# Fitting a minibinder to a helix-turn-helix regulator

Alanine, valine and glycine give a binder little to hold, and arginine, asparagine and exposed backbone are costly to bury without a polar partner. This site, on a helix-turn-helix transcriptional regulator from an unclassified Chloroflexota bacterium, mixes both kinds of surface. The chemical problem is to cover the nonpolar parts while satisfying the polar groups beside them.

Target sequence: MVRTDDARLEQRVQHRGMDEVPVPSSRKREVLELVAAGYATKQIAARLGISTAAVDKHLRQLFRRYGVPNRAALVGAAYRRAHIA

Starting binder, 94 residues: MTALELIDAIIEVQTNAPQGGDELIYSKADEKFLEKAGKKLVKKLKKFAKKTKDKELKELAKQLEKAVKGGSKQAARAVHIAYRARRIVLNHLQ

Every structure and outcome here is a computed prediction, and no binding has been measured.

The binder meets the target with the end of helix 1, the loop that follows, and one face of helix 4. Each mutant carries one or more swaps in the binder and is compared with the baseline, the best design up to that point. Target residues are always labelled as such, and all others belong to the binder.

## The beginning of helix 4

Binding to the target under A76E is predicted to be severely impaired. In the baseline, the methyl group of A76 rests against target V35 and R71, but the mutant cannot be placed on the target with confidence. A glutamate might seem a natural partner for that arginine, yet it probably brings too much bulk, as well as a charge next to a valine.

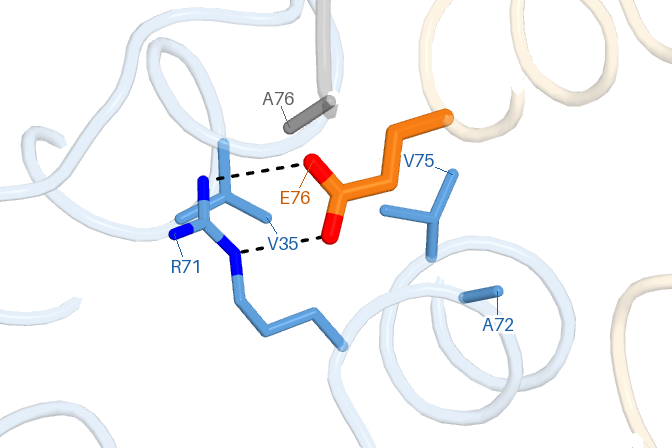
The A76E swap beside target V35, R71, A72 and V75, with the old side chain gray, the new one orange and target residues blue. Each close-up shows one of several predicted models, with close polar atoms joined by dashes; the text follows the consensus of the predictions, so the two can differ.

Upon A75M, the complex is expected to form much less readily. A75 only grazes target A72, and with methionine there no reliable binding position emerges. So light a contact explains little, though the longer side chain may crowd either the target or the binder's own fold.

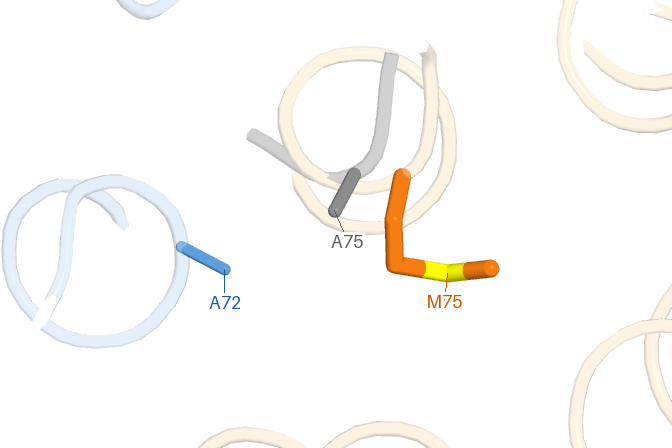
A75M near target A72, overlaid on the baseline's pose.

The predicted effect of G21A/A76L on binding is strongly negative. G21, in the loop, just brushes target R71, while A76 touches both that arginine and target V35. The mutant's placement is uncertain. Leucine may overfill the space at 76, as glutamate may have done, but alanine could also restrict a loop shape that glycine allows. The two swaps cannot be separated.

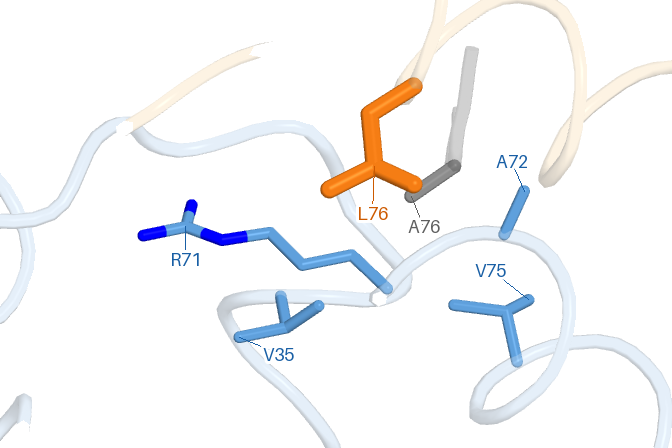
A76L with target V35, R71, A72 and V75.

## Helix 1, the loop and the middle of helix 4

The T15S mutant is predicted to be a better binder than the baseline. At the end of helix 1, T15 makes a backbone hydrogen bond to target N70 and lies against target A73. Serine does the same, so the contacts do not explain the gain. Shedding threonine's methyl group may let the helix end settle more comfortably. T15S joins the baseline.

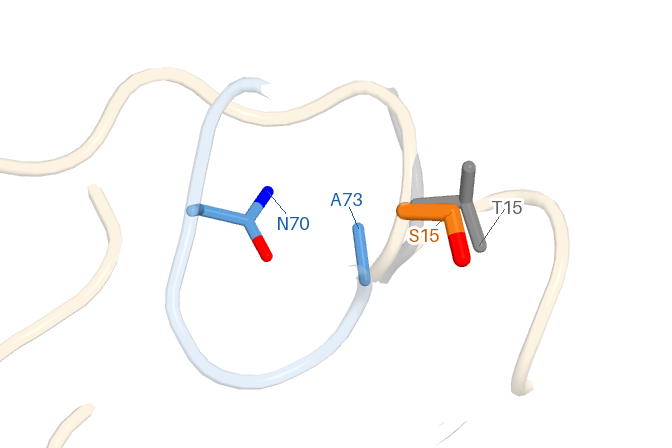
T15S next to target N70 and A73.

If Q19E/H80L is applied to the binder, predicted binding goes up. In the loop, Q19 lies against target N70 and R71 and hydrogen-bonds to the arginine's backbone. E19 keeps these contacts, reaches target F63 and adds a salt bridge to target R71. On helix 4, L80 gives up histidine's hydrogen bond to target Y79, stays against that ring and target A36, and also touches target V75.

Nearby, G21 gains a backbone hydrogen bond to target R71, D22 settles against target T41, and R84 bonds to the backbone of target A85, while V79 loses touch with target V75. An acid beside an arginine and a leucine on a nonpolar patch both make chemical sense, but neither can take the credit alone. Both are carried forward, making the baseline T15S/Q19E/H80L.

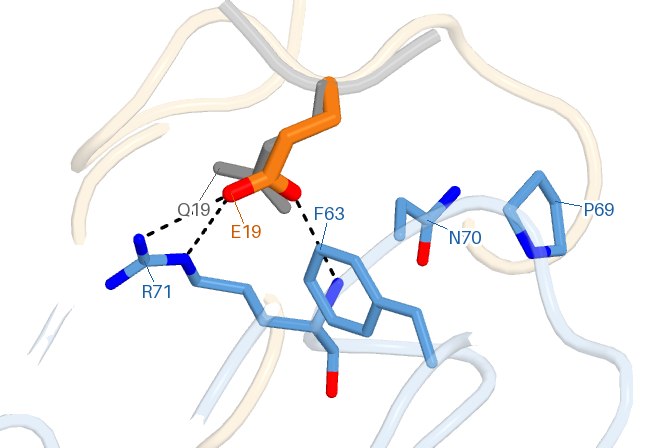
Q19E among target F63, P69, N70 and R71.

With Q14R, the modelled complex seems far more loosely bound. Q14 holds target N70 through a backbone hydrogen bond, which arginine could in principle keep, yet the mutant has no well-defined position on the target. The longer, positive side chain may fit poorly so close to the target's helix and its R71.

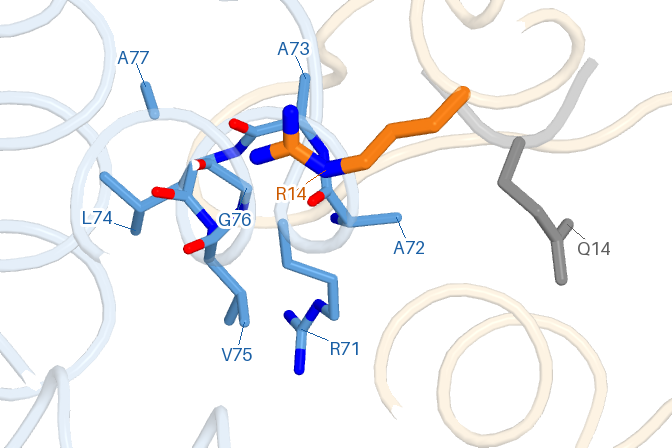
Q14R by target residues R71 to A77, overlaid on the baseline's pose.

Binding under E19Y/D22E is computed to be badly impaired. In the baseline, both acids form salt bridges with target R71, and D22 also lies against target A40 and T41, hydrogen-bonding to the threonine's side chain and backbone. The mutant yields no trustworthy arrangement. Tyrosine removes a charge and glutamate lengthens the reach of the other, and either could upset this network.

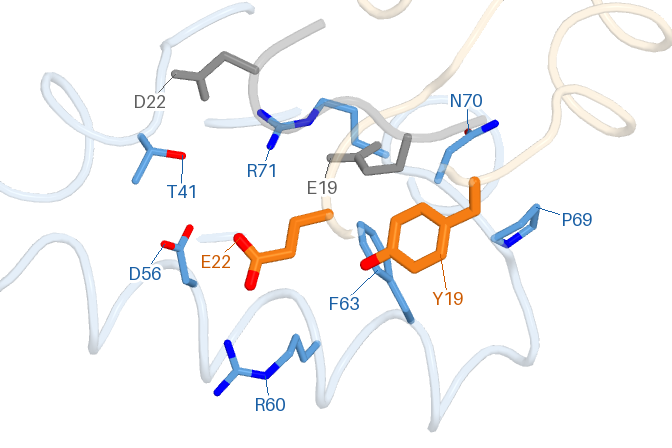
E19Y/D22E with target T41, F63, N70 and R71, overlaid on the baseline's pose.

## Along helix 4 and around target N70

Upon R77L/Y83H, the complex is predicted to form far less readily. R77 lies over target A37 and G38. Further along helix 4, Y83 covers target G76, Y79 and R80 and hydrogen-bonds to that arginine. Both replacements are shorter, and the mutant's binding position is left unresolved. Lost surface coverage is a plausible cause, at either position or both.

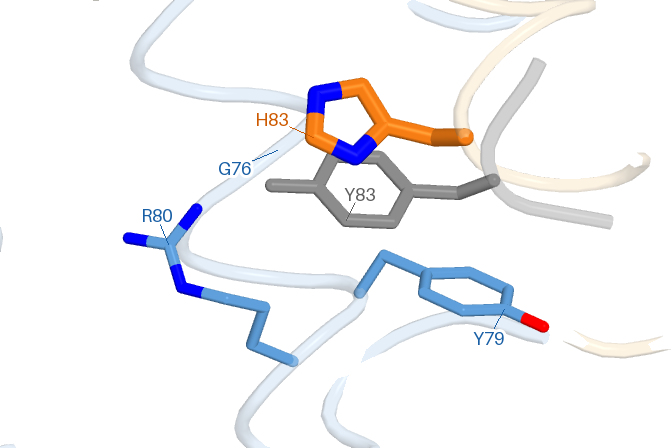
Y83H against target G76, Y79 and R80, overlaid on the baseline's pose.

The computed effect of S15A/V89I on binding is sharply negative. S15 contacts target N70 and A73, whereas V89, late in helix 4, has no lasting contact with the target. No dependable docking remains. It is tempting to blame the missing hydroxyl, which threonine and serine share, but the bond to target N70 is a backbone one, and isoleucine could act through the binder's fold. The contacts leave the cause open.

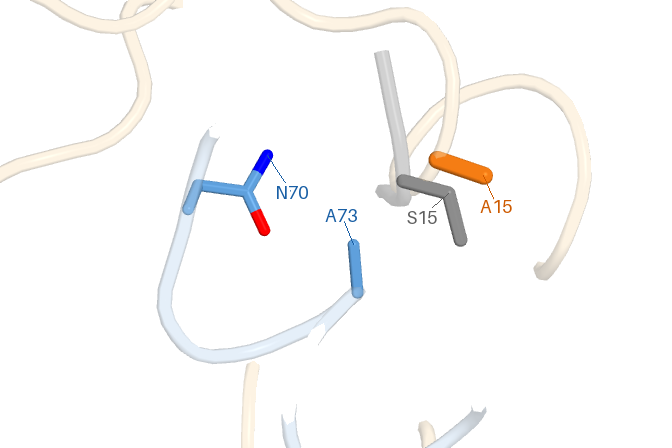
S15A near target N70 and A73, overlaid on the baseline's pose.

The L24G/R84K mutant is expected to be a much worse binder than the baseline. L24, in the loop, leans on target N70, and glycine makes no stable contact in its place. K84 rests against target Y79 instead of bonding to the backbone of target A85 as R84 does.

The changes spread further. S15 loses its bond to target N70, E19 its close fit against target R71, and V79 its contact with target A72, although A76 now touches target V75. Leucine may brace the loop, but the lysine swap could contribute just as well.

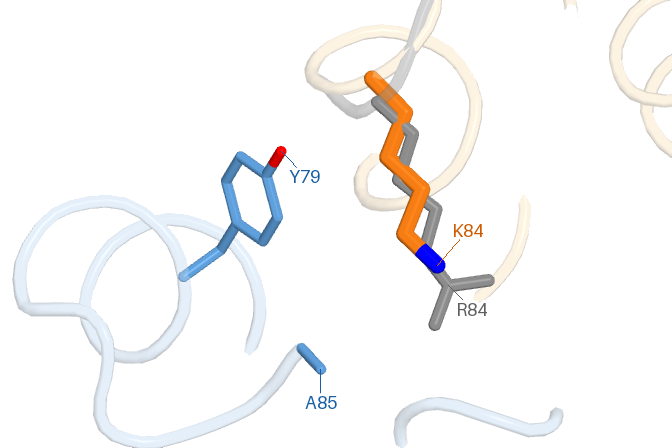
R84K with target Y79 and A85.

## The loop at target R71 and the helix 4 face

If D22Y/R77Q is applied, predicted binding goes down steeply. Y22 has a backbone hydrogen bond to target R71 in place of aspartate's salt bridge and its hold on target A40 and T41. Q77 only skims target A36, A37 and G38, where arginine sits firmly on the latter two.

The binder shifts on the target. E19 and G21 lose their hydrogen bonds to target R71, and Q74 loses its bond to the backbone of target G38. Both halves of the interface loosen, and the blame cannot be assigned to one swap.

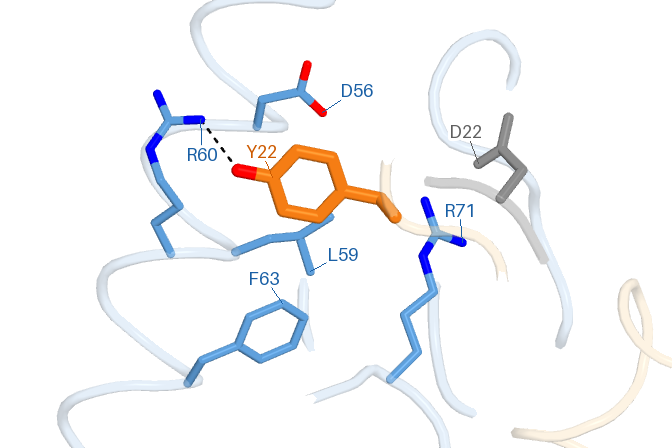
D22Y near target D56, R60, F63 and R71, with the baseline binder overlaid on the mutant's pose.

With E19Y alone, the predicted complex seems much more loosely bound. The mutant has no convincing position from which to replace glutamate's contacts with target F63, N70 and R71. A tyrosine ring cannot form the salt bridge and is probably too bulky here. Because this swap is so damaging by itself, the earlier E19Y/D22E mutant says little about glutamate at 22.

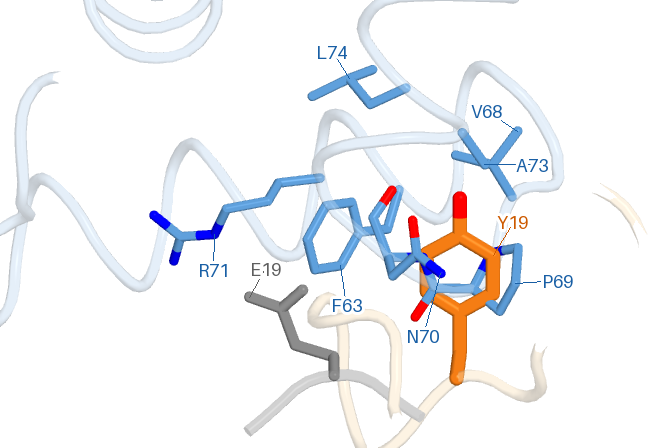
E19Y among target F63, P69, N70 and R71, overlaid on the baseline's pose.

Binding under L80R is expected to be greatly impaired. L80 nestles among target A36, V75 and Y79, and the arginine mutant cannot be docked reliably. The likely difficulty is a long, charged side chain on a mostly nonpolar patch, with no acid among those neighbours to compensate.

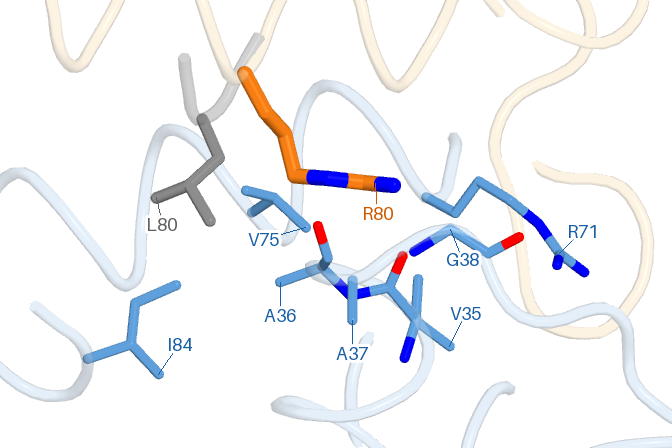
L80R near target V35, A36, V75 and I84, overlaid on the baseline's pose.

Upon E19K, the modelled complex forms much less readily. Lysine merely brushes target P69, giving up the contacts with target F63 and N70 along with the hydrogen bond and salt bridge to target R71. Repulsion from that arginine is a reasonable inference. Across glutamine, glutamate, tyrosine and lysine, the position seems to prefer a slim hydrogen-bond acceptor without positive charge.

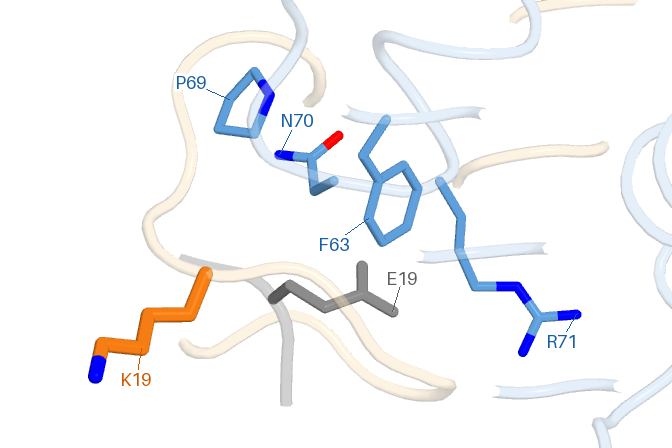
E19K with target F63, P69, N70 and R71.

The effect of A17L/A76R on binding is predicted to be heavily negative. A17, in the loop, makes a backbone hydrogen bond to target N70, and A76 sits against target V35 and R71. With both enlarged, the binder's placement becomes doubtful. Leucine may disturb the loop, so arginine cannot be singled out. Still, acidic, nonpolar and basic replacements at 76 all appear in much poorer mutants, which suggests a limit on size.

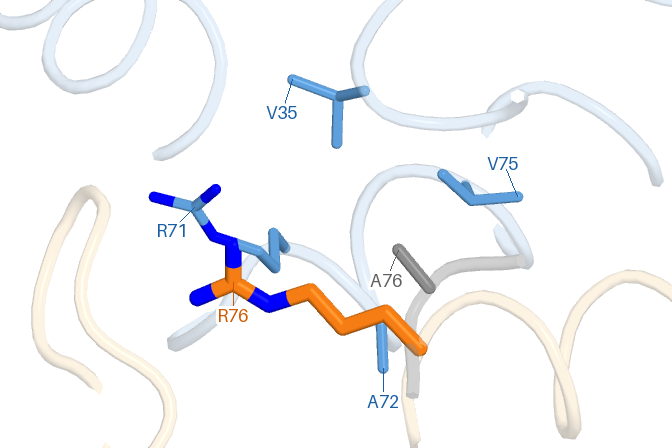
A76R beside target V35, R71, A72 and V75, overlaid on the baseline's pose.

The L80M mutant is computed to be a far worse binder than the baseline. Methionine is nonpolar too, yet it gives no secure arrangement on the patch formed by target A36, V75 and Y79. The contacts do not explain so large a loss. Since histidine is tolerated and arginine is not, a compact side chain may matter more than nonpolar character alone.

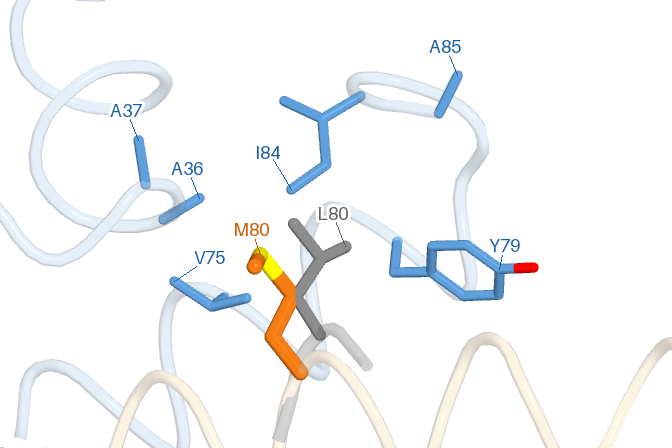
L80M near target A36, V75, Y79 and I84, overlaid on the baseline's pose.

If Y83S is applied, binding is expected to go down sharply. Serine keeps a hydroxyl but lacks the ring that spans target G76, Y79 and R80, and it is probably too short to bond to that arginine. The mutant's position is poorly determined. This single swap suggests that tyrosine's size and reach matter, which would also fit the R77L/Y83H result.

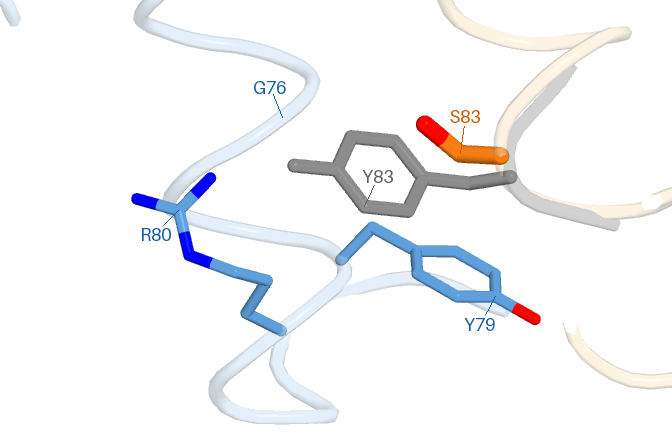
Y83S with target G76, Y79 and R80, overlaid on the baseline's pose.

With D22H, the predicted complex seems more loosely bound, though the drop is smaller than for the other poorer mutants. Histidine still touches and hydrogen-bonds to target T41, and it makes a backbone hydrogen bond to target R71. It loses the salt bridge, the bond to the threonine's backbone and the contact with target A40. G21 also lets go of target R71, while A76 gains contact with target V75. Histidine appears to do part of aspartate's polar work without supplying its charge.

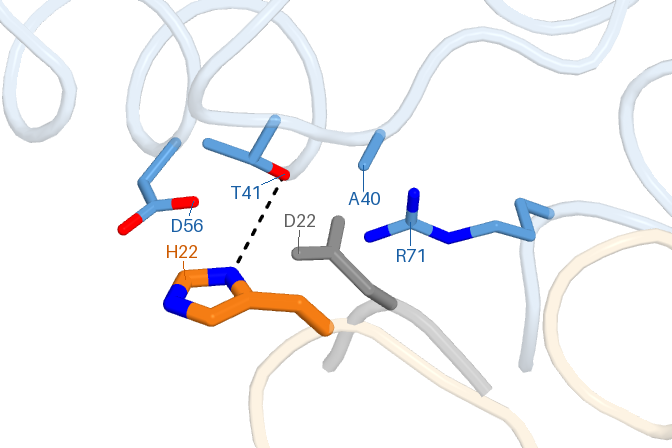
D22H among target A40, T41, D56 and R71.

## The whole interface

The best design is T15S/Q19E/H80L. It is predicted to bind far better than the starting binder, and its interface is modelled with confidence.

Final sequence: MTALELIDAIIEVQSNAPEGGDELIYSKADEKFLEKAGKKLVKKLKKFAKKTKDKELKELAKQLEKAVKGGSKQAARAVLIAYRARRIVLNHLQ

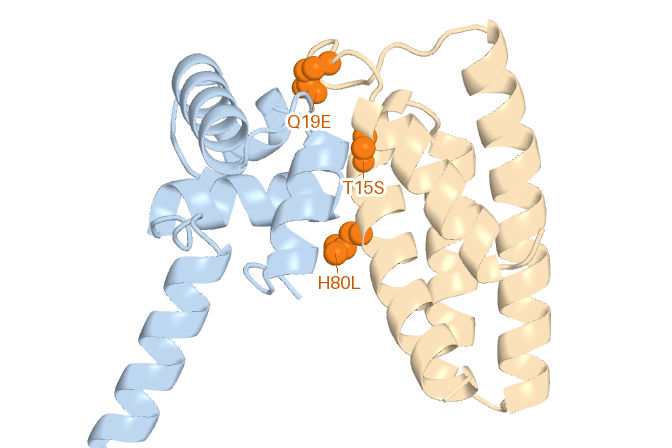
The whole final complex, with the target pale blue, the binder pale orange and the side chains that differ from the start as orange spheres.

The predictions favor an acidic loop around target R71, with glutamate at 19 and a short aspartate at 22 that also engages target T41. Beside it, Q14, S15 and A17 make backbone hydrogen bonds to target N70, and L24 leans on the same residue. Serine is preferred to threonine at 15.

On helix 4, they favor a small alanine at 76, a compact leucine at 80 against target A36, V75 and Y79, and a tyrosine at 83 reaching over target G76 to target R80. Q74, R77, V79, R84 and R87 complete this face, although none is tested alone.

The swaps to avoid, on these predictions, are added bulk at 75 or 76, arginine at 14, a ring or positive charge at 19, loss of the acid at 22, a long flexible side chain at 80, and a small one at 83.